Interviewer: The target is a BON domain-containing protein from Streptomyces atratus.

Target sequence: MHRSALLNAPIRDDAGIREEIESRILAEHFPSARNTIEVTVRNGVVNVSGRIAEADVPRLLAAVEAIDDVTEVVDHLNTVTG

Starting nanobody, numbered sequentially along the chain: QVQLQESGGGLVQAGGSLRLSCKASGIIFSIPSTTWYRQAPGKERELVALIGSKGGIHTVDSVKGRFTISRDNVQNTVYLEMNNLKPEDTAVYYCNAFDIRYDLDYWGQGTQVTVSS

Computed backbone of the complex, before any changes:
């Protein structure tokens, strides 16, 4: 199992992306949402889900998409008014 | 630098369809994260749908299944396809392009959508 195991080894890059989202973006710029948003990252594809204020969605998605190693963002957010 | 121009609004009967366009011009490559908002008389501006540069699409529940947002990076245009229109959809529709790198919003002048019963 040489090639496939080695090709899947870069989990650190996905973990780094997730850490930047959770510790820099959510904690710093969206603190009210940090405990209600779930983030998963696999091979540069970011899935965001959970609850967030509707007004915050554009800035959150733009911030996640600005991460260089992110190739795609999938939005499963549930928005709340206000 | 970036200039946005909405088009495609107009008067339509309930149940009808319209496609709004938000065309970006200036020195920009691809239109950045783009959001459609609408504002009816006497109401606050509200988010309708957005599309990010890397596939992030969000559509509010009140128009989900009726409105579809898409982008054309060759023409630097974002579209809002509105189907099964209702009188409640009557509003001025605005597009907003948001450049996160500079924390700058760019807004169009708006296009009127009027849905008659």
């Amino acid at each position: 199992m040489h090639r496939s195991a080695l090709l899947n080894a870069p989990i650190r890059d996905d973990a780094g992306i997730r850490e930047e989202i959770e510790s820099r973006i959510l904690a710093e710029h969206f603190p009210s949402a940090r405990n209600t948003i779930e983030v998963t990252v696999r091979n540069g594809v970011v899935n965001v889900s959970g609850r967030i204020a509707e007004a915050d969605v554009p800035r959150l998605l733009a911030a996640v998409e600005a991460i260089d190693d992110v190739t795609e963002v999938v939005d499963h957010l549930n928005t709340v008014t206000g | 630098q970036v200039q946005l121009q909405e088009s495609g609004g107009g008067l339509v009967q309930a149940g009808g369809s319209l496609r709004l366009s938000c065309k970006a011009s200036g020195i920009i490559f691809s239109i950045p994260s783009t959001t459609w908002y609408r504002q009816a008389p006497g109401k606050e501006r509200e988010l309708v749908a957005l599309i990010g540069s890397k596939g992030g699409i969000h559509t509010v529940d009140s128009v989900k299944g009726r409105f579809t947002i898409s982008r054309d990076n060759v023409q630097n245009t974002v579209y809002l396809e509105m189907n099964n229109l209702k009188p409640e959809d009557t509003a001025v529709y605005y597009c907003n392009a948001f450049d996160i790198r500079y924390d700058l919003d760019y807004w169009g002048q708006g296009t009127q959508v009027t849905v008659s019963s």

Designer: Nothing here is measured in a lab; structures and outcomes alike are computed predictions.

Interviewer: Judge the candidate with H58K and F98L: does predicted binding drop?

Designer: Yes, it drops. In the binder's CDR2, His58 hydrogen-bonds to target Asp75, whereas Lys58 bonds to the target's Leu77 backbone. In CDR3, Leu98 keeps Phe98's contact with target Arg59 but trades Ala62 for Pro58. Either replacement could be responsible, and the start remains the working design.

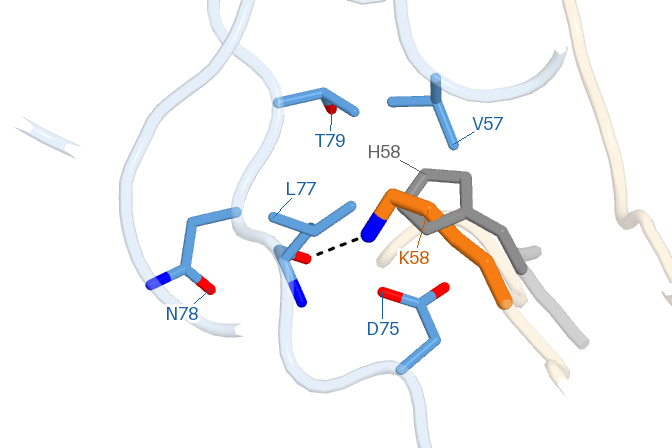
H58K near target Val57, Asp75 and Leu77, with the old side chain gray, the new one orange and target residues blue. Here and below, any dashes link polar atoms that lie close in one sampled model; only those that persist from model to model count as bonds in the text.

Interviewer: Do L50I, S53G, I57Q and F98Y together improve or worsen predicted binding?

Designer: They worsen it, and the model cannot place the binder reliably. Binder Leu50 normally rests on target Val57, Pro58 and Leu61, while Ser53 hydrogen-bonds to target Glu65. Reshaping one and removing the other's hydroxyl might hurt, but the four effects are inseparable.

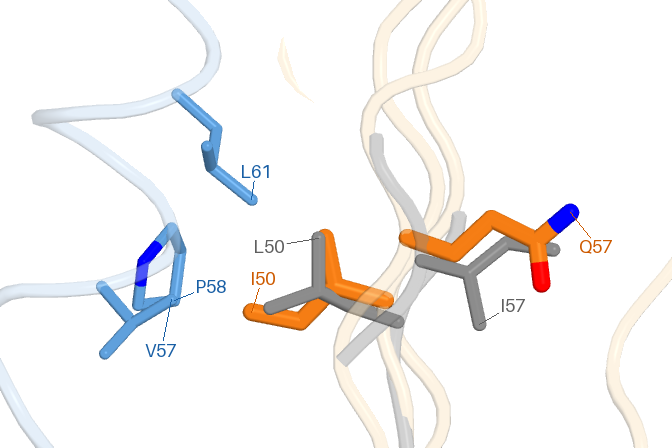
L50I and I57Q, shown with target Val57, Pro58 and Leu61.

Interviewer: Is K54S with F98T expected to enhance or reduce affinity?

Designer: It is expected to reduce it sharply, with no dependable pose. Binder Lys54 hydrogen-bonds to the target backbone at Glu65, Ile67 and Val70, a reach serine probably lacks. Threonine also removes the binder's aromatic ring at 98.

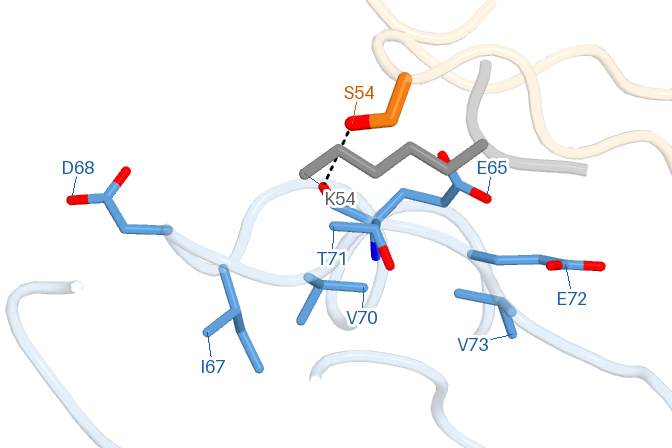
K54S beside target Glu65, Ile67 and Val70.

Interviewer: Would ordering G56T give me a better binder?

Designer: Yes, a much better one by prediction, and it becomes the working design. Binder Gly56 offers only backbone bonds, to target Glu65 and Val73. Threonine packs against target Leu61 and Val73 and adds a hydrogen bond to Glu65, which binder Gly55 now engages too. A methyl and a hydroxyl seem well suited to this partly greasy, partly acidic spot, even though binder Lys54 sheds some contacts.

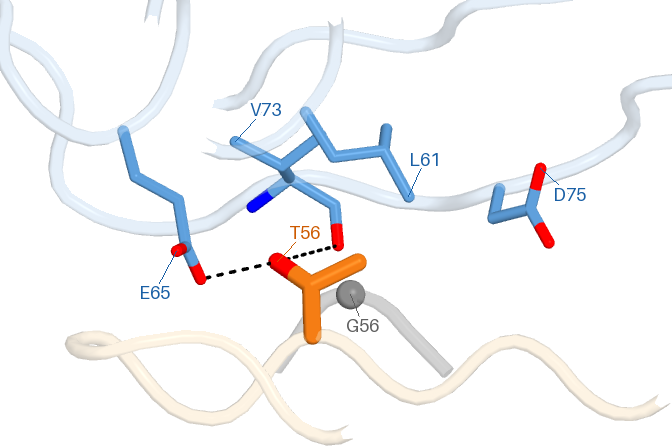
G56T among target Leu61, Glu65, Val73 and Asp75.

Interviewer: I'm worried S53K might wreck binding. Should I be?

Designer: No, predicted binding stays about level. Binder Lys53 loses serine's side-chain bond to target Glu65 but keeps the backbone one, suggesting the hydroxyl is dispensable here. Without a gain, the working design keeps serine.

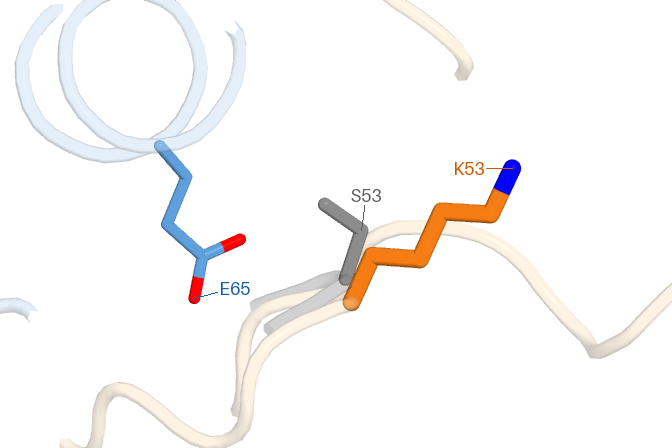
S53K next to target Glu65.

Interviewer: Tell me whether G52S gains or loses predicted affinity.

Designer: It loses a great deal. Binder Gly52 only grazes target Glu65. Serine hydrogen-bonds to it, but binder Ser53 loses both its bonds to that glutamate, and Lys54 lets go of target Ile67. One new bond apparently unsettles the surrounding CDR2 loop.

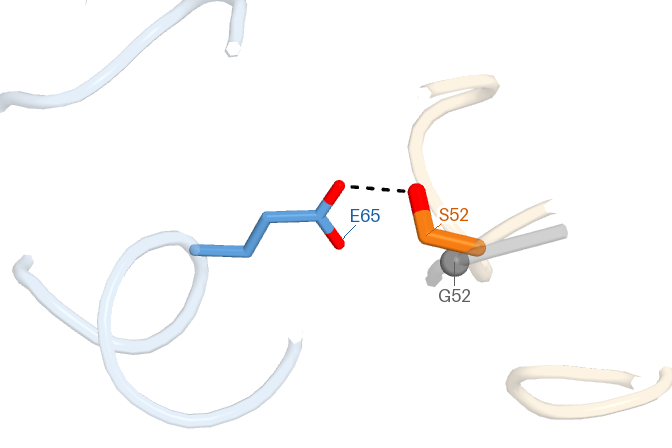
G52S next to target Glu65.

Interviewer: Judge G52T, then: does predicted binding drop?

Designer: Yes, though less steeply. Binder Thr52 bonds to target Glu65 and leans on Leu61, while binder Lys54, Gly55 and Thr56 each lose a contact. Threonine is larger than serine, so bulk alone cannot explain these results; the loop may need glycine's backbone freedom.

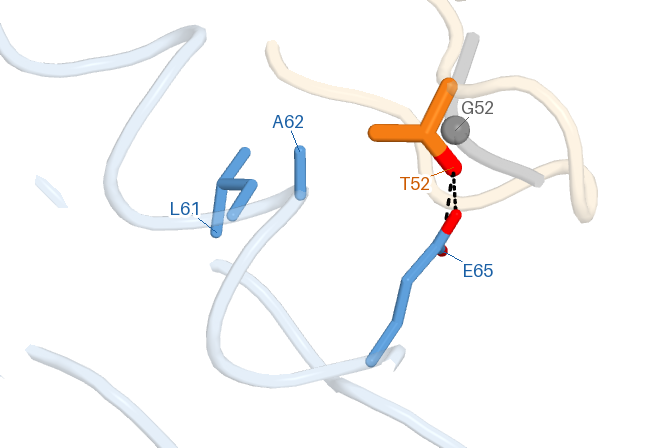
G52T with target Leu61, Ala62 and Glu65.

Interviewer: Do G52K, K54S, F98Y and I100L improve or worsen modelled binding?

Designer: They worsen it greatly, leaving no trustworthy pose. Losing the binder's Gly52 and far-reaching Lys54 is a plausible cause, but the two CDR3 replacements cannot be judged separately.

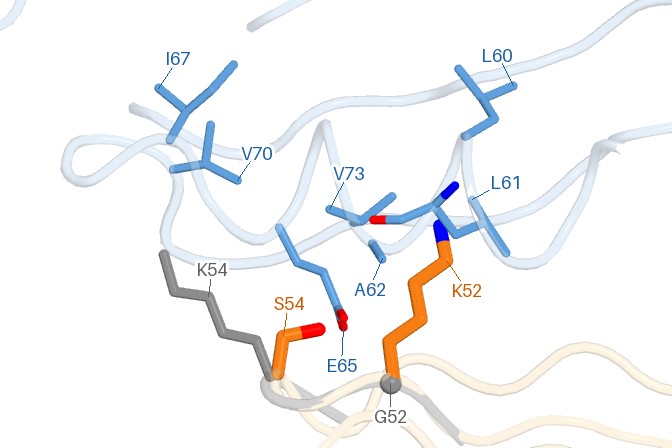
K54S and G52K laid onto the earlier design's pose, near target Leu61, Glu65, Ile67 and Val70.

Interviewer: Is T56M expected to enhance or reduce affinity?

Designer: A large reduction is expected. Binder Met56 still touches target Leu61 and Val73, but lacks threonine's side-chain bond to Glu65 and its bond to the Val73 backbone. Binder Leu47 and Leu50 also lose some packing. Hydrophobic contact alone seems insufficient here.

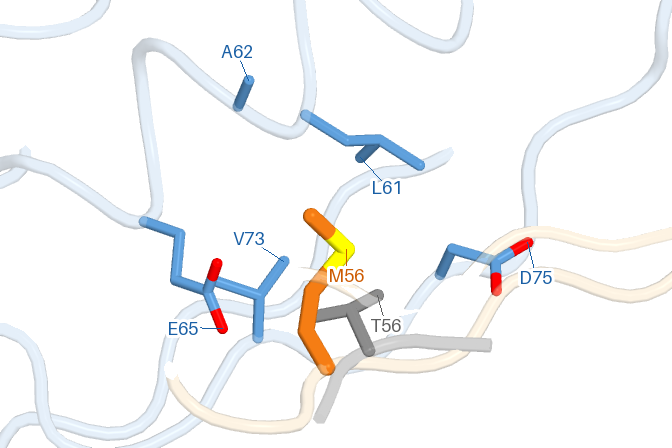
T56M among target Leu61, Glu65 and Val73.

Interviewer: Would ordering L50A, S53Y, T56N and D103N together give me a better binder?

Designer: No, a much worse one is predicted, in a shifted pose. Binder Ala50 reaches only Pro58 of the target's hydrophobic patch, and Asn56 bonds to Glu65 without threonine's packing. Neutral Asn103 forfeits the binder's salt bridge to target Arg59. Binder Tyr53 settles against target Glu65 and Ala66, but Lys54 loses hold of Glu65. No single replacement can be blamed.

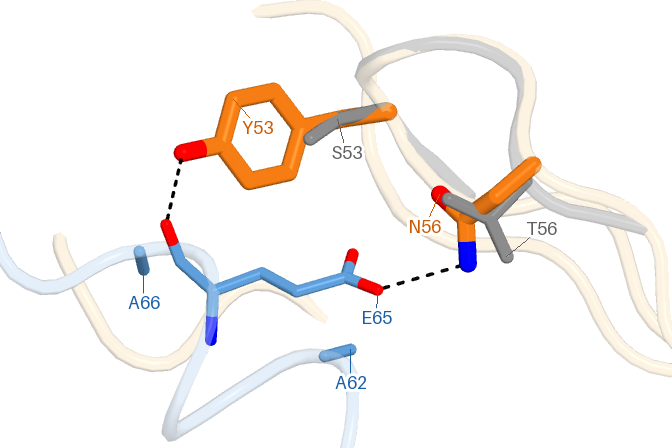
T56N and S53Y near target Ala62, Glu65 and Ala66, with the old binder laid onto the new pose.

Interviewer: I'm worried about K54H with I57R. Should I be?

Designer: Yes, binding is predicted to worsen badly. Binder His54 holds target Glu65 but misses the Ile67 and Val70 backbone that lysine reaches. Binder Ile57 only brushes target Asp75, and arginine finds no stable partner.

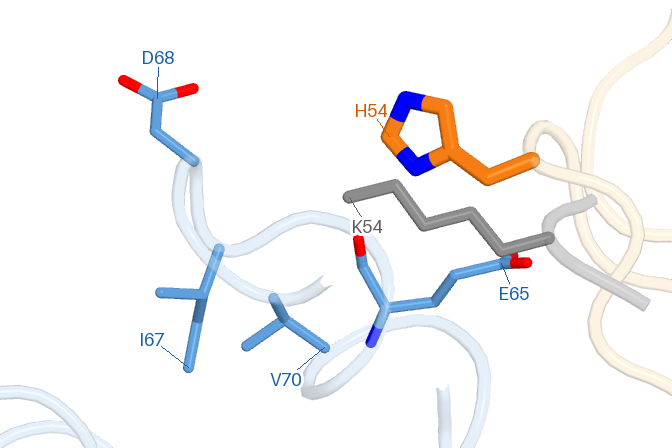
K54H beside target Glu65, Ile67 and Val70.

Interviewer: Tell me whether T35E, S53R, K54V and F98W together gain or lose predicted affinity.

Designer: They lose heavily, and the pose is too uncertain to interpret. Valine at binder position 54 cannot supply lysine's side-chain bonds, and Glu35 in CDR1 puts charge where threonine skims target Pro58. Both are only suspects.

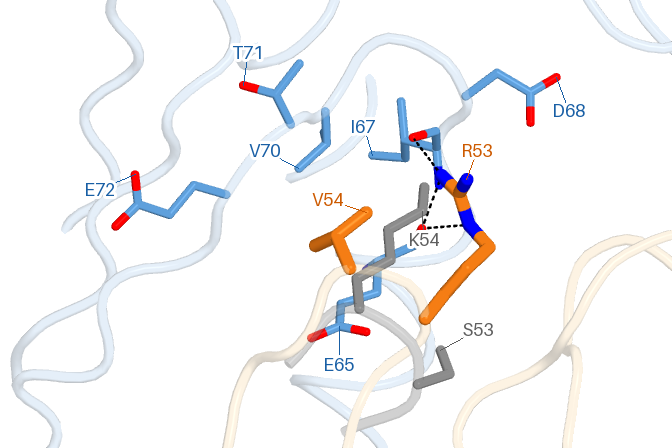
K54V and S53R near target Glu65, Ile67 and Val70.

Interviewer: Judge K54H alone: does predicted binding drop?

Designer: Yes, steeply, so this replacement needs no help from I57R. The bonds to target Ile67 and Val70 vanish again, as does binder Gly55's bond to Glu65. Lysine's long, charged side chain probably suits the backbone carbonyls where the target's helix ends.

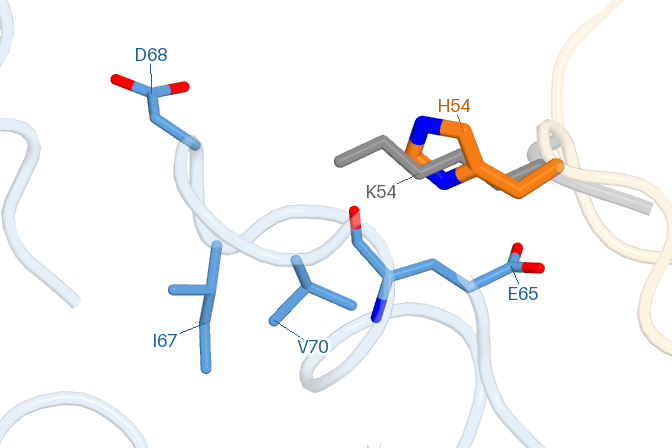
K54H with target Glu65, Ile67, Asp68 and Val70.

Interviewer: Does F98W improve or worsen predicted binding?

Designer: It worsens it. Binder Trp98 meets the same target residues as phenylalanine, Arg59 and Ala62, but binder Ile100 comes off Ala62 and framework Leu47 leaves target Pro58. The larger ring may prop the surfaces apart.

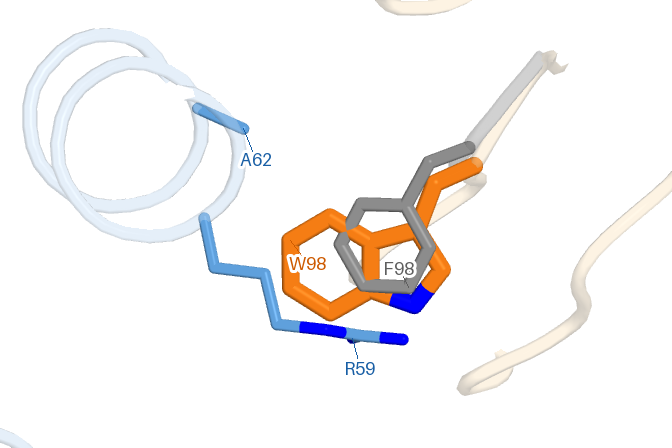
F98W against target Arg59 and Ala62.

Interviewer: Is H58K with D105Y expected to enhance or reduce affinity?

Designer: It is expected to enhance it, and both enter the working design. Binder Lys58 turns histidine's hydrogen bond with target Asp75 into a salt bridge and also bonds to the Leu77 backbone. In CDR3, Tyr105 lightly touches target Arg59, where aspartate has no lasting contact. The charge pairing looks helpful, but H58K fares worse alongside F98L in the starting design, so neither replacement gets sole credit.

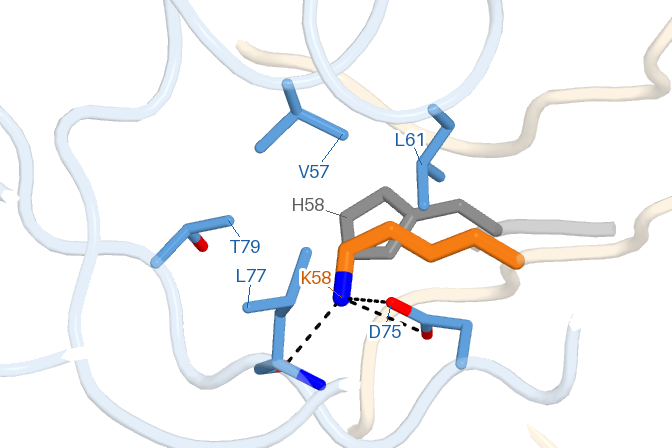
H58K among target Val57, Leu61, Asp75 and Leu77.

Interviewer: Would ordering G52N give me a better binder?

Designer: No, the prediction is far worse, with no reliable placement. There are no new contacts to read, but the result fits the idea that the binder's loop needs glycine beside target Glu65.

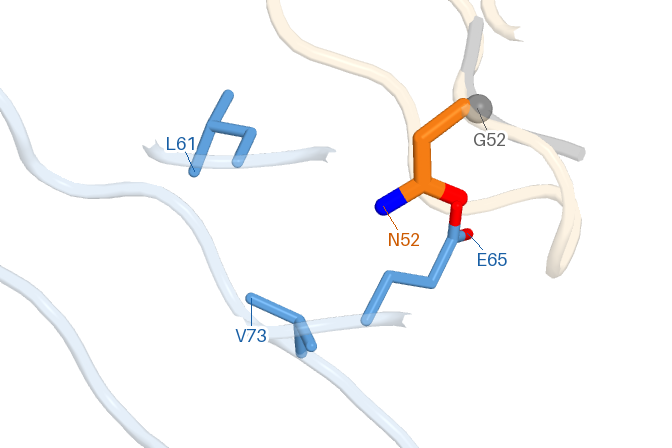
G52N laid onto the earlier design's pose, near target Leu61, Glu65 and Val73.

Interviewer: I'm worried F98E might wreck binding. Should I be?

Designer: Yes, predicted binding falls sharply. Binder Glu98 forms a salt bridge with target Arg59 but gives up the ring's packing on Arg59 and Ala62. Binder Leu47 also loses contacts with target Glu54 and Val57. Covering this helix face appears to matter more than matching its charge.

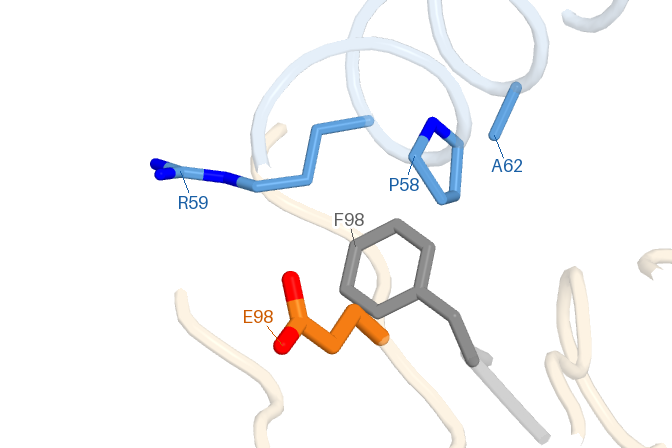
F98E facing target Pro58, Arg59 and Ala62.

Interviewer: Tell me whether P32D, S53K, F98Y and I100L together gain or lose predicted affinity.

Designer: They gain, and all four join the working design. Binder Tyr98 adds target Pro58 to the ring's contacts, while Leu100 covers target Ala62 and Ala63 as isoleucine does. Binder Lys53 keeps the backbone bond to target Glu65, and Asp32 in CDR1 comes just within reach of the target. Binder Lys54 also bonds to target Val70, a contact missing since the previous gain. Broader packing may help, but the credit is shared.

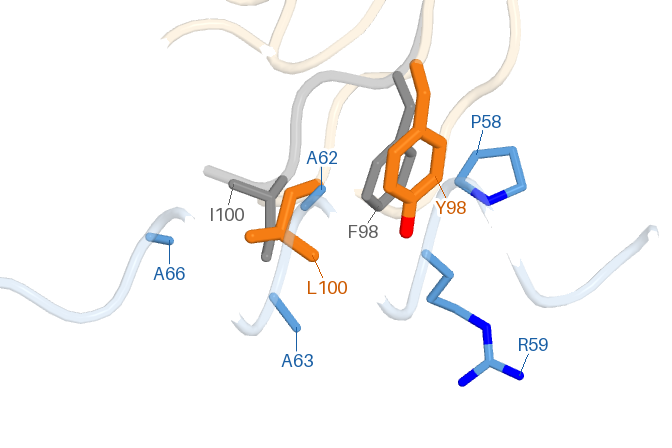
F98Y and I100L along target Pro58, Arg59, Ala62 and Ala63.

Interviewer: Judge K54N with L100Y: does predicted binding drop?

Designer: Yes, it drops. Binder Tyr100 retains leucine's contacts, while Asn54 loses lysine's bonds to the target backbone at Glu65, Ile67 and Val70. That points to position 54, though it isn't isolated. The working design stays unchanged.

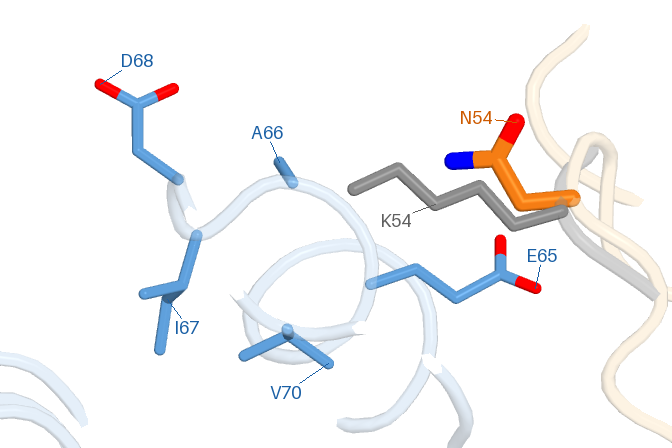
K54N beside target Glu65, Ile67 and Val70.

Interviewer: Which design comes out best overall?

Designer: The one carrying P32D, S53K, G56T, H58K, F98Y, I100L and D105Y. It is predicted to bind far better than the start, with a confidently modelled interface.

Final sequence: QVQLQESGGGLVQAGGSLRLSCKASGIIFSIDSTTWYRQAPGKERELVALIGKKGTIKTVDSVKGRFTISRDNVQNTVYLEMNNLKPEDTAVYYCNAYDLRYDLYYWGQGTQVTVSS

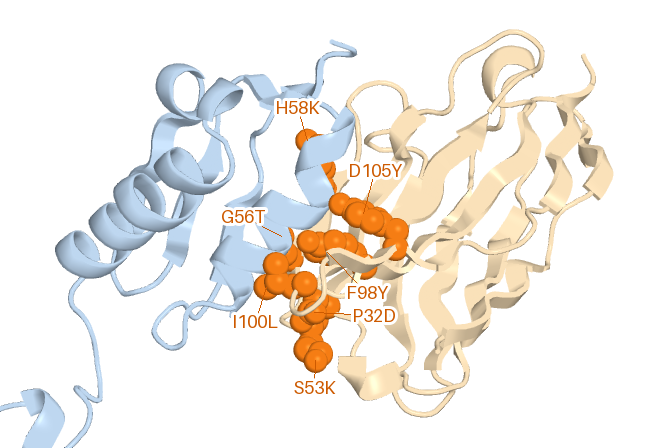
The whole final complex, with the target pale blue, the binder pale orange and side chains that differ from the start as orange spheres.

Interviewer: What does this target want from a binder?

Designer: The predictions favor a CDR2 loop that gathers backbone hydrogen bonds around target Glu65. That means glycine at binder position 52, lysine at 54 to reach the target backbone, and threonine at 56 for compact packing plus a hydroxyl. Position 53 accepts serine or lysine.

The best design also pairs binder Lys58 with target Asp75 and covers the target's helix from Val57 to Ala63 with binder Leu47, Leu50, Tyr98, Leu100 and Tyr105, though their individual contributions are less certain. At binder position 98, the predictions favor a phenylalanine-sized ring over tryptophan or glutamate. They argue against replacing Gly52, shortening Lys54, putting methionine at 56, or adding one polar contact at the expense of the bonds and packing around it.